Scientist: The target is small ribosomal subunit protein bS18 from Pseudomonadota: MARDMFKRRRYCRFSAEGIKQVDYKDVDLLKDFINENGKIIPARITGTKAKYQRQLTTAVKRARFLALLPYTDKH

The starting antibody Fv, numbered sequentially along each chain: VH: EVQLVESGPGLVKPSETLSLTCTVSRFSMDINLWTWIRQPPGKGLEWIGGIIPGLKPYYSSWAKSRVTISVDTSKNQFSLKLSSVTAADTAVYYCARRYIDLDKLSSYIDLWGQGTLVTVSS VL: DIQMTQSPSSLSASVGDRVTITCQSIKSLDPYNIGWYQQKPGKAPKLLIYEAKNLQSGVPSRFSGSGSGTDFTLTISSLQPEDFATYYCAGQGDNPGPYTFGQGTKVEIK

A model of the two together, with the target as the first chain:
């Protein structure tokens, strides 16, 4: 449950998993960082380091350009 | 230089399947949209669809029901199958490379094959 | 899929004339996804202009592209005999996959 996850302190998932670069082709990973409205979840909520947050933004834009991810749900 | 060469039968009977292969020389088939375009005699260019290796094919609206595009990167080839052909499918068929710039999020067709005429006739 | 309408459908002009071909879409398009193609009789098309305004390598500087939103233009500043061809605009629609050509503009030289 969500409260148990906060026990582990918020930390950057990309650093913890040893991911060196955010891959636009890894659609399942990207979806974990997109909310129900299709917006990228802010770094302050996910704990993502600024370096990876910029890469995540780029990867999501690329995935949408290639139609691997849908655009926002208000479309 | 990089070359794209279309191959396949130049004559196909009505109701049968048109099948073409494009061979890409001197270039690895990476992140680009490998594309089929046709041109009926005396008419304009019509985009059919394309494929990026490892991803699902992209099709024009009319193509989805009759067209299958596939790629075999080990042979540097991609192919077109168009089912249930009629005389309206008579055209010059081009394979092409749609270059994708992932930084600008732009694309354009920068390489074209010479084209091959496919005639649908009894 | 988007609709792209070229005008004129054909034109006849003299060597040295300034020629303008327009391409109009129903919806606003990103210039990065607009290209212009030249096709000479019996030949495959070739890229002239990419990203609305950028000249492809080997294309003479008399060709230029401009435009934004729904209106894009190919200009030949001084028509040459070798410019007899059909010109197509093309672009990406609302969805990244589809790529639509205009109907073409045939340029004939007197």
């Amino acid at each position: 449950m969500a409260r148990d996850m906060f026990k582990r302190r918020r930390y950057c998932r990309f650093s913890a998993e040893g991911i060196k670069q955010v891959d636009y082709k890894d659609v399942d990973l990207l979806k974990d960082f997109i909310n129900e409205n299709g917006k990228i979840i802010p770094a302050r909520i996910t704990g993502t380091k600024a370096k990876y947050q910029r890469q995540l933004t780029t990867a999501v834009k690329r995935a949408r350009f290639l139609a691997l991810l849908p655009y926002t749900d208000k479309h | 230089e990089v070359q794209l060469v279309e191959s396949g039968p130049g004559l196909v009977k009505p109701s049968e399947t048109l099948s073409l292969t494009c061979t890409v020389s001197r270039f690895s088939m990476d992140i680009n949209l490998w594309t089929w375009i046709r041109q009926p005699p005396g008419k304009g260019l019509e985009w059919i669809g394309g494929i990026i290796p490892g991803l699902k094919p992209y099709y024009s609206s009319w193509a989805k029901s009759r067209v299958t595009i596939s790629v075999d990167t080990s042979k540097n080839q991609f192919s077109l199958k168009l089912s249930s052909v009629t005389a309206a499918d008579t055209a010059v068929y081009y394979c092409a490379r749609r270059y994708i710039d992932l930084d600008k999020l732009s694309s354009y067709i920068d390489l074209w094959g010479q084209g091959t005429l496919v005639t649908v006739s009894s | 899929d988007i609709q792209m309408t070229q005008s004129p459908s054909s034109l006849s002009a003299s060597v040295g004339d300034r020629v303008t071909i327009t391409c109009q879409s129903i919806k606003s398009l990103d210039p990065y996804n607009i290209g212009w193609y030249q096709q000479k009789p019996g030949k495959a098309p070739k890229l002239l202009i990419y990203e609305a305004k950028n000249l492809q390598s080997g294309v003479p500087s008399r060709f230029s592209g401009s435009g934004s939103g729904t209106d894009f233009t190919l200009t030949i500043s001084s028509l040459q005999p070798e410019d007899f061809a059909t010109y197509y605009c093309a672009g990406q629609g609302d969805n990244p996959g589809p790529y639509t050509f205009g109907q073409g503009t045939k340029v004939e030289i007197k």

Colleague: All structures and binding effects here are computed, not measured.

Scientist: Do VH L55→R and L102→V leave binding intact?

Colleague: No, predicted binding is badly impaired. In the starting design, VH L55 rests on target L68, while VH L102 lies against target Y24, R62 and L66 and hydrogen-bonds to R62 through its backbone. Adding charge at one site and shortening the other may spoil that packing, but the variant has no reliable pose to confirm it.

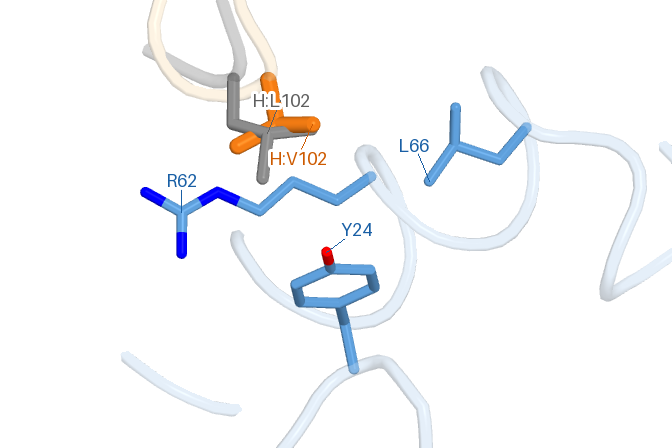
VH L102→V beside target Y24, R62 and L66, with the old side chain gray, the new one orange and target residues blue. Here and below, any dashes link polar atoms that lie close in one sampled model; a bond that most other predictions lack is treated as absent in the text.

Scientist: Up, down or flat: how do VH I52→V, L55→Y and S106→Q affect binding?

Colleague: Down, by prediction. VH I52 only grazes target L66, as VH S106 does target F65. Replacing VH L55 disturbs a firmer contact, with target L68, but the variant's placement is too uncertain to single it out.

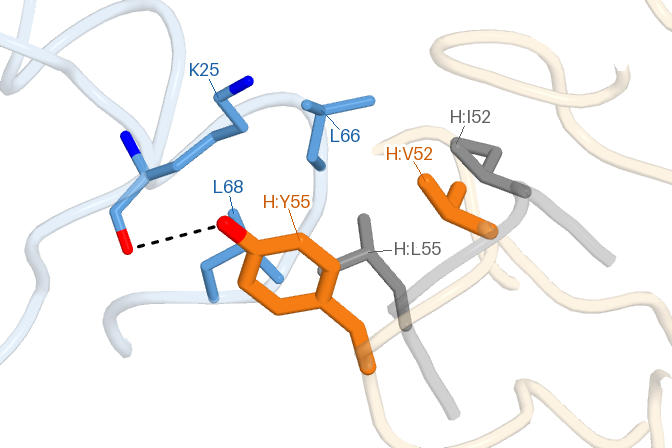
VH L55→Y and I52→V with target K25, L66 and L68.

Scientist: I'd welcome your opinion on which way VH D103→Y and L105→Y push affinity.

Colleague: Down, in the model. VH D103 forms a salt bridge with target R62, which an uncharged tyrosine cannot replace. VH L105 fits against K61, R62 and F65 on the target's helix, where a ring may be awkward, though the new arrangement is unresolved.

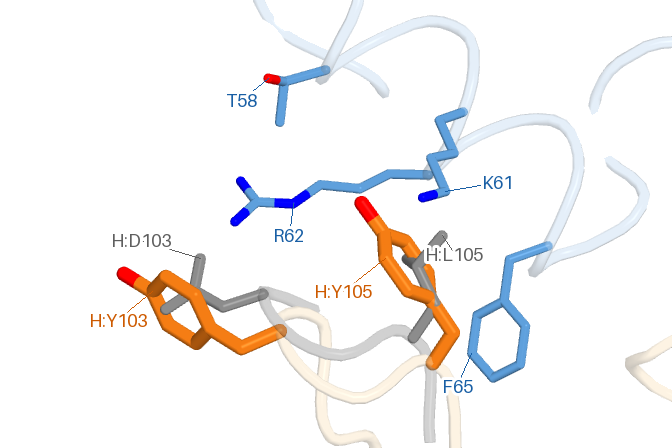
VH L105→Y and D103→Y with target T58, K61, R62 and F65.

Scientist: Would I regret ordering VH L105→S with S106→T, binding-wise?

Colleague: Probably; predicted binding gets worse. No dependable pose emerges, but serine offers little of the nonpolar surface that VH L105 lays against target F65 and the stems of K61 and R62. The effect of VH T106 can't be separated out.

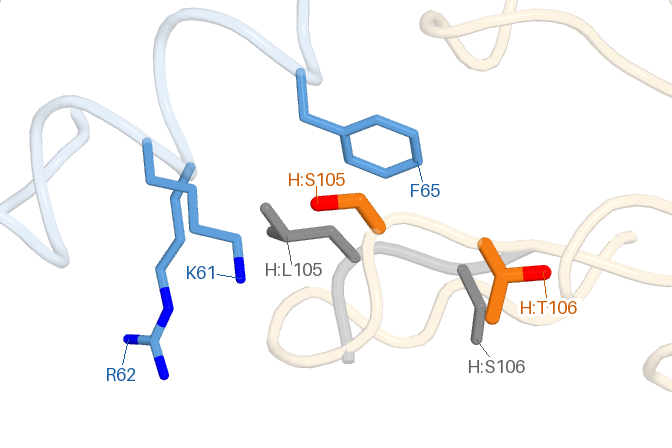
VH L105→S and S106→T with target K61, R62 and F65.

Scientist: Is combining VH L55→I, L102→F and L105→F neutral for binding?

Colleague: No, it's predicted to be detrimental. All three stay hydrophobic, so shape may matter as well: isoleucine branches closer to the backbone, and phenylalanine is broad and flat. Without a trustworthy pose, I can't say which fits poorly.

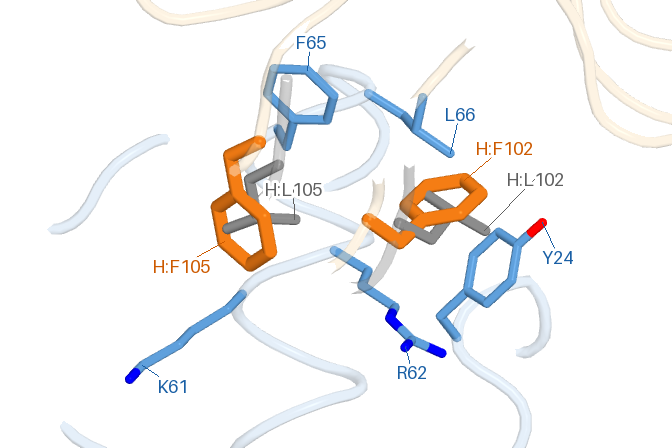
VH L102→F and L105→F with target Y24, K61, R62, F65 and L66.

Scientist: Does binding survive VH L102→Y and S106→M with VL N33→M?

Colleague: No, it falls sharply in the prediction. VH S106 and VL N33 originally just brush target F65. Enlarging both, along with VH L102, could crowd the face of the helix, although the modelled placement is unreliable.

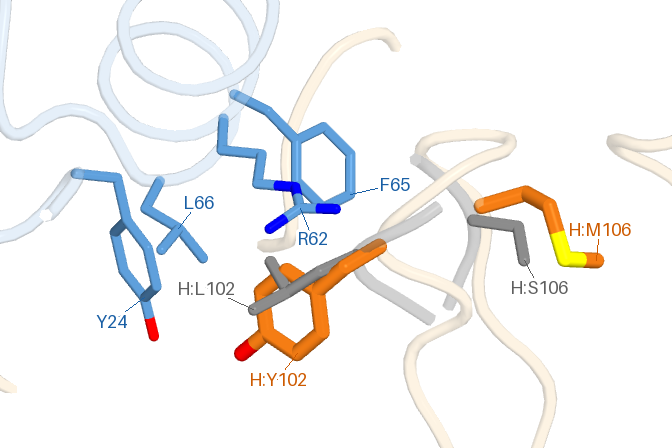
VH L102→Y and S106→M with target Y24, R62, F65 and L66.

Scientist: Up, down or flat for VH L102→T with VL N33→V and P96→M?

Colleague: Flat, as computed, so we keep the starting design. VH T102 retains its packing and backbone hydrogen bond with target R62 but lets go of Y24 and L66. VL M96 stays on target F65, adds a backbone-to-backbone hydrogen bond with it, and trades Y71 for L66. VL V33 and N95 settle against target F65, and VH I31 against L66. The gains plausibly offset the losses.

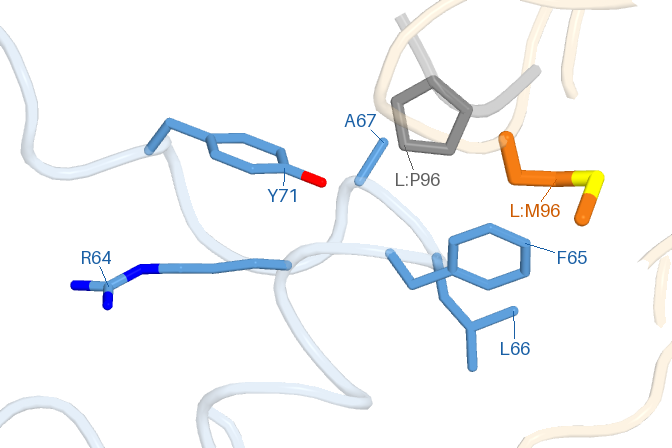
VL P96→M with target R64, F65, L66, A67 and Y71.

Scientist: Which way do you think VH L102→P and D103→R with VL N33→Q move affinity?

Colleague: Steeply down, the model says, with no credible pose. Proline lacks a backbone NH and constrains the loop, which could disrupt the hydrogen bond from VH position 102 to target R62. VH R103 also puts a positive charge where aspartate paired with that arginine.

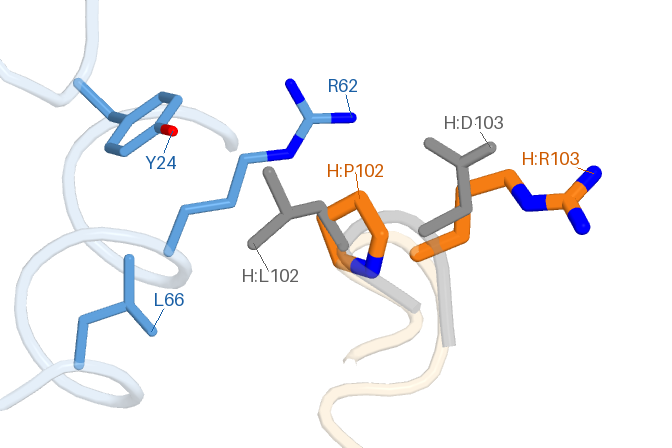
VH L102→P and D103→R, laid onto the earlier design's pose, with target Y24, R62 and L66.

Scientist: Are VH L102→V and L105→I mutations I'd regret ordering?

Colleague: Probably; expected binding is far worse. Both leucines lie against the target helix near R62, and both replacements branch at the beta carbon, which may alter their fit. The pose is unsettled, though, and similarly branched threonine is tolerated at VH 102 alongside other mutations, so branching isn't the whole explanation.

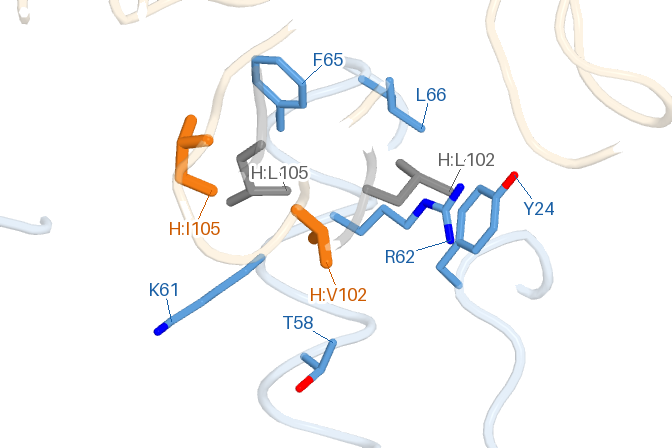
VH L102→V and L105→I with target Y24, T58, K61, R62, F65 and L66.

Scientist: Is VH I31→L with VL P98→L a neutral change?

Colleague: No, it's predicted to be beneficial, and this variant becomes the current lead. The contacts don't explain why. VH I31 skims target Y24 and L66, its replacement skims only Y24, and VL position 98 makes no lasting contact either way.

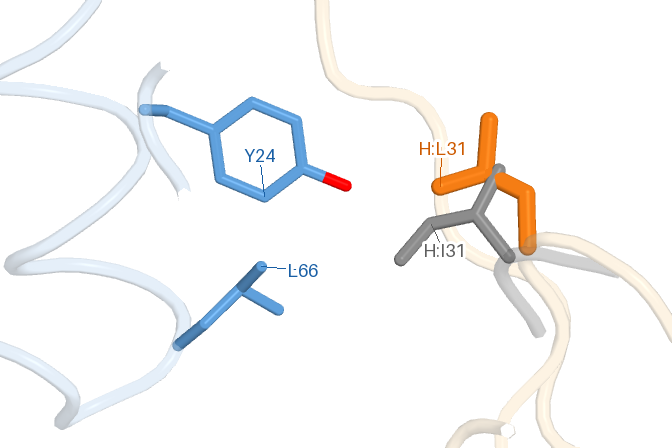
VH I31→L with target Y24 and L66.

Scientist: Do VH L55→F and L105→R leave the current lead's binding intact?

Colleague: No, they severely impair it in the prediction. VH R105 brings positive charge to a site flanked by target K61 and R62, and VH F55 swaps in a ring by target L68. Repulsion or poor fit is plausible, but there is no firm pose to inspect.

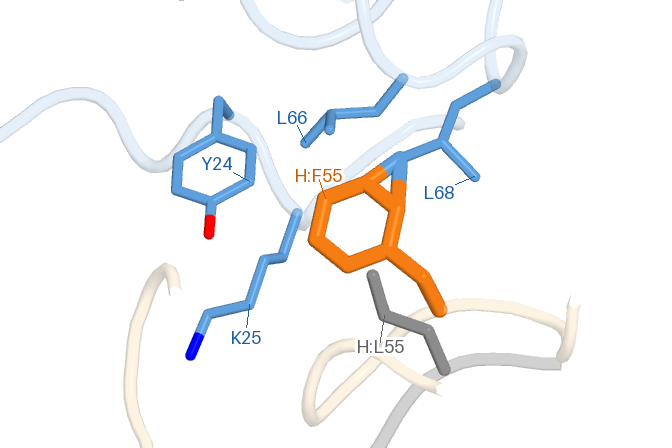
VH L55→F with target Y24, K25, L66 and L68.

Scientist: Up, down or flat with VH P57→T and S107→T?

Colleague: Up, by prediction, making this the current lead. Threonine adds a methyl group at VH 107, and a glancing touch on target F65 becomes real packing. VH 57 has no stable target contact before or after, but neighboring VH K56 now lies against target A67 and L68. Removing the proline may let that loop adjust; either mutation could be responsible.

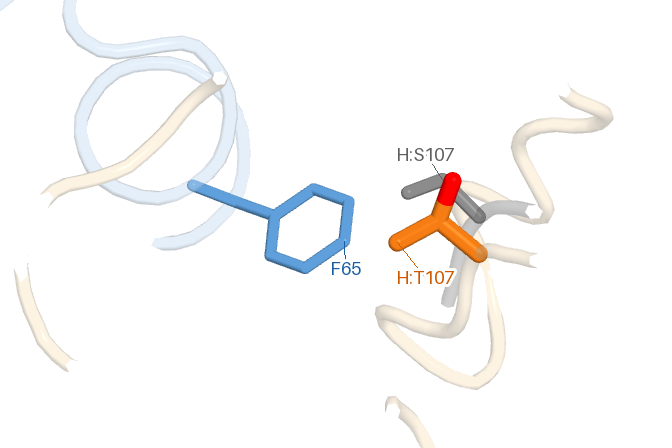
VH S107→T with target F65.

Scientist: What's your view on VH K56→Y with Y58→F: affinity up or down?

Colleague: Far down, as modelled. VH K56 lies along target A67 and L68, whereas tyrosine hardly reaches L68. VH Y58 rests on target L66 and hydrogen-bonds to its backbone; phenylalanine, lacking the hydroxyl, loses that bond and sits on A67 instead. Both mutations thus loosen contacts where the target's helix gives way to a loop.

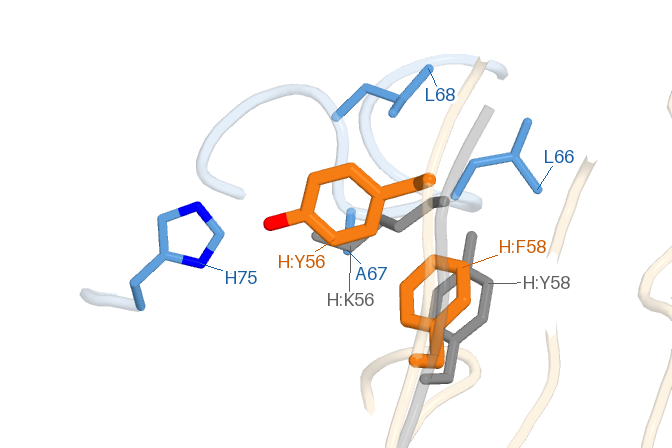
VH Y58→F and K56→Y with target L66, A67, L68 and H75.

Scientist: Would I regret VH Y58→S with VL A52→T?

Colleague: Probably; computed binding gets worse. Serine keeps a hydroxyl but seems too short to reach target L66, and holds no steady contact. VH K56 also slips off target L68. VL position 52 doesn't engage the target in either form, so the visible losses are in VH.

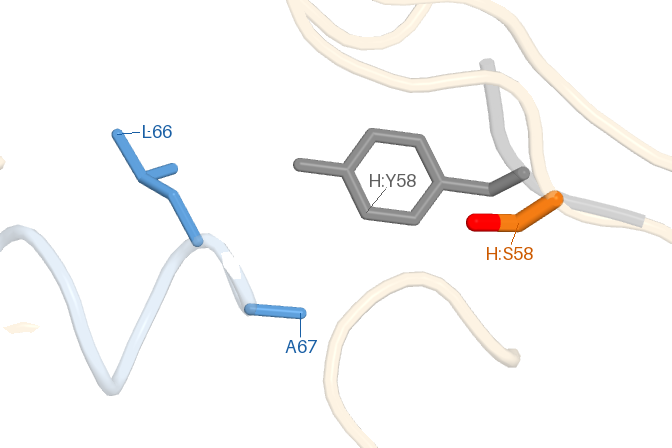
VH Y58→S with target L66 and A67.

Scientist: Are VH L55→W and Y58→R neutral together?

Colleague: No, they're strongly detrimental in the prediction. VH L55 meets target K25 and L68 in the current lead; tryptophan extends that to Y24 and L66, and VH L31 gains L66 too. But VH R58 loses the hydrogen bond to target L66 and only grazes A67, while VH K56 loses A67 and L68. The large ring may gain its contacts at the expense of the surrounding loop.

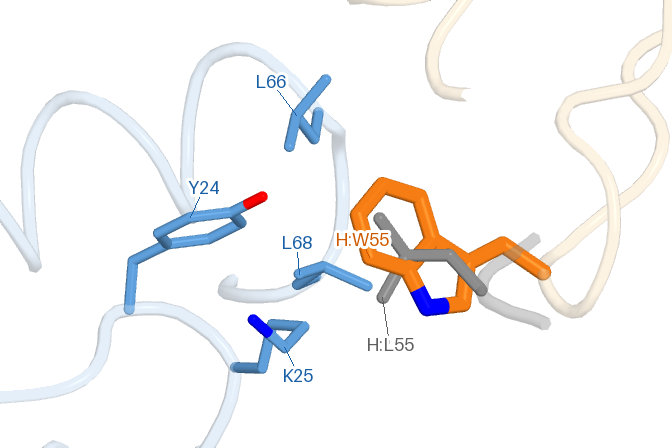
VH L55→W with target Y24, K25, L66 and L68.

Scientist: Do VH K56→R and Y58→F leave binding intact?

Colleague: Yes, predicted binding is essentially untouched, and the current lead stays. VH F58 again trades target L66 for A67. VH R56 gives up lysine's packing but hydrogen-bonds to the backbone of target A67, perhaps compensating. This variant differs from the one pairing VH Y56 with F58 only at position 56, so arginine is clearly favored over tyrosine there in this setting.

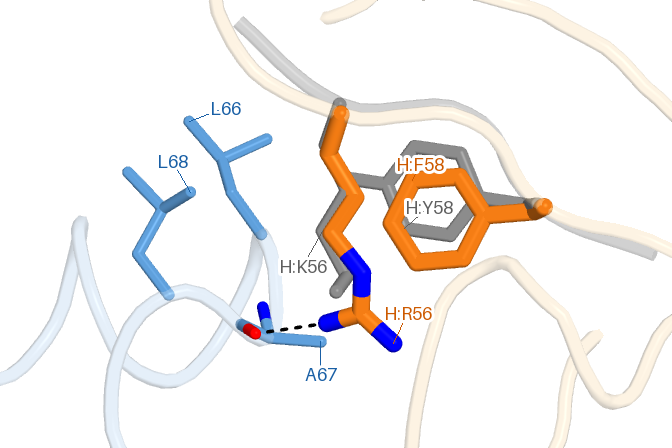
VH K56→R and Y58→F with target L66, A67 and L68.

Scientist: Up, down or flat for VH M29→K and Y58→R with VL G97→L?

Colleague: Up, in the model, and this is now the current lead. VL G97 only brushes target F65, whereas leucine supplies a side chain that nestles against L66. VH R58 gives up tyrosine's hold on target L66 and rests on A67. VH L31 gains target L66, VH K56 hydrogen-bonds to the backbone of A67, and VL P96 reaches R64. VH 29 makes no steady contact either way. The leucines may cover what tyrosine vacates, but no mutation can take sole credit.

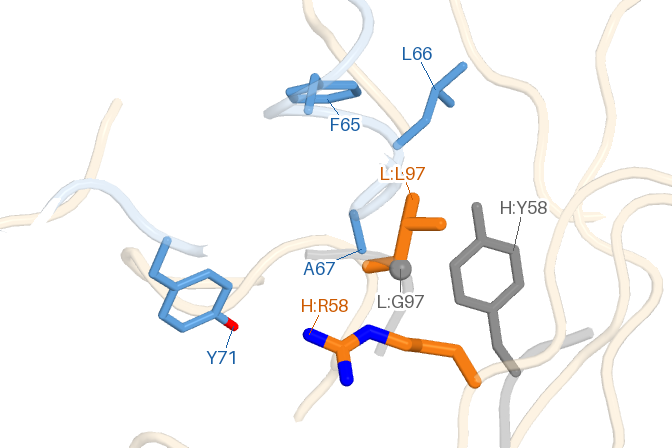
VH Y58→R and VL G97→L with target F65, L66, A67 and Y71.

Scientist: In your opinion, do VH L31→I and T107→S push affinity up or down?

Colleague: Neither direction, it seems from the prediction, so the current lead stands. Both restore starting residues. VH 31 goes from packing against target L66 to skimming it and Y24, and VH 107 eases off target F65. These contacts appear dispensable here, which cautions against crediting them for the earlier gains.

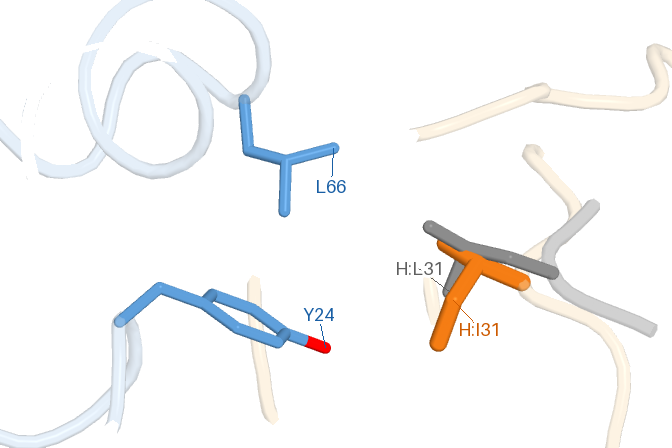
VH L31→I with target Y24 and L66.

Scientist: Which design comes out best overall?

Colleague: The one carrying VH M29→K, I31→L, P57→T, Y58→R and S107→T with VL G97→L and P98→L. It is predicted to bind far better than the start, with moderate confidence in its interface.

Its sequence: VH: EVQLVESGPGLVKPSETLSLTCTVSRFSKDLNLWTWIRQPPGKGLEWIGGIIPGLKTRYSSWAKSRVTISVDTSKNQFSLKLSSVTAADTAVYYCARRYIDLDKLSTYIDLWGQGTLVTVSS VL: DIQMTQSPSSLSASVGDRVTITCQSIKSLDPYNIGWYQQKPGKAPKLLIYEAKNLQSGVPSRFSGSGSGTDFTLTISSLQPEDFATYYCAGQGDNPLLYTFGQGTKVEIK

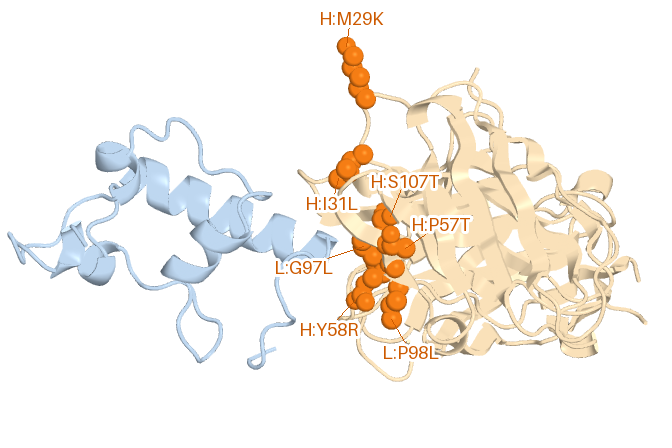
The whole final complex, with the target pale blue, the binder pale orange and side chains that differ from the start as orange spheres.

Scientist: So what does this target want from a binder?

Colleague: The predictions favor nonpolar cover over target F65 and L66, supplied by VH I100, L102 and L105 and VL P96 and L97, with VH L31, VH T107 and VL N33 around them. Target R62 suits an acidic partner, VH D103, plus the backbone hydrogen bond from VH 102.

In the target's loop, they favor leucine at VH 55 against L68, and lysine or arginine at VH 56, able to hydrogen-bond to the backbone of A67. VL N95 and P96 cover target Y71. VH 58 can be tyrosine, phenylalanine or arginine, depending on the accompanying mutations.

They disfavor positive charge facing target K61 and R62, aromatic rings at VH 55, 56, 102 and 105, and serine at VH 58 or 105. These warnings come from combined mutations, many without a reliable pose, but every variant replacing VH L55 or L105 is predicted to bind worse, even with a close chemical relative.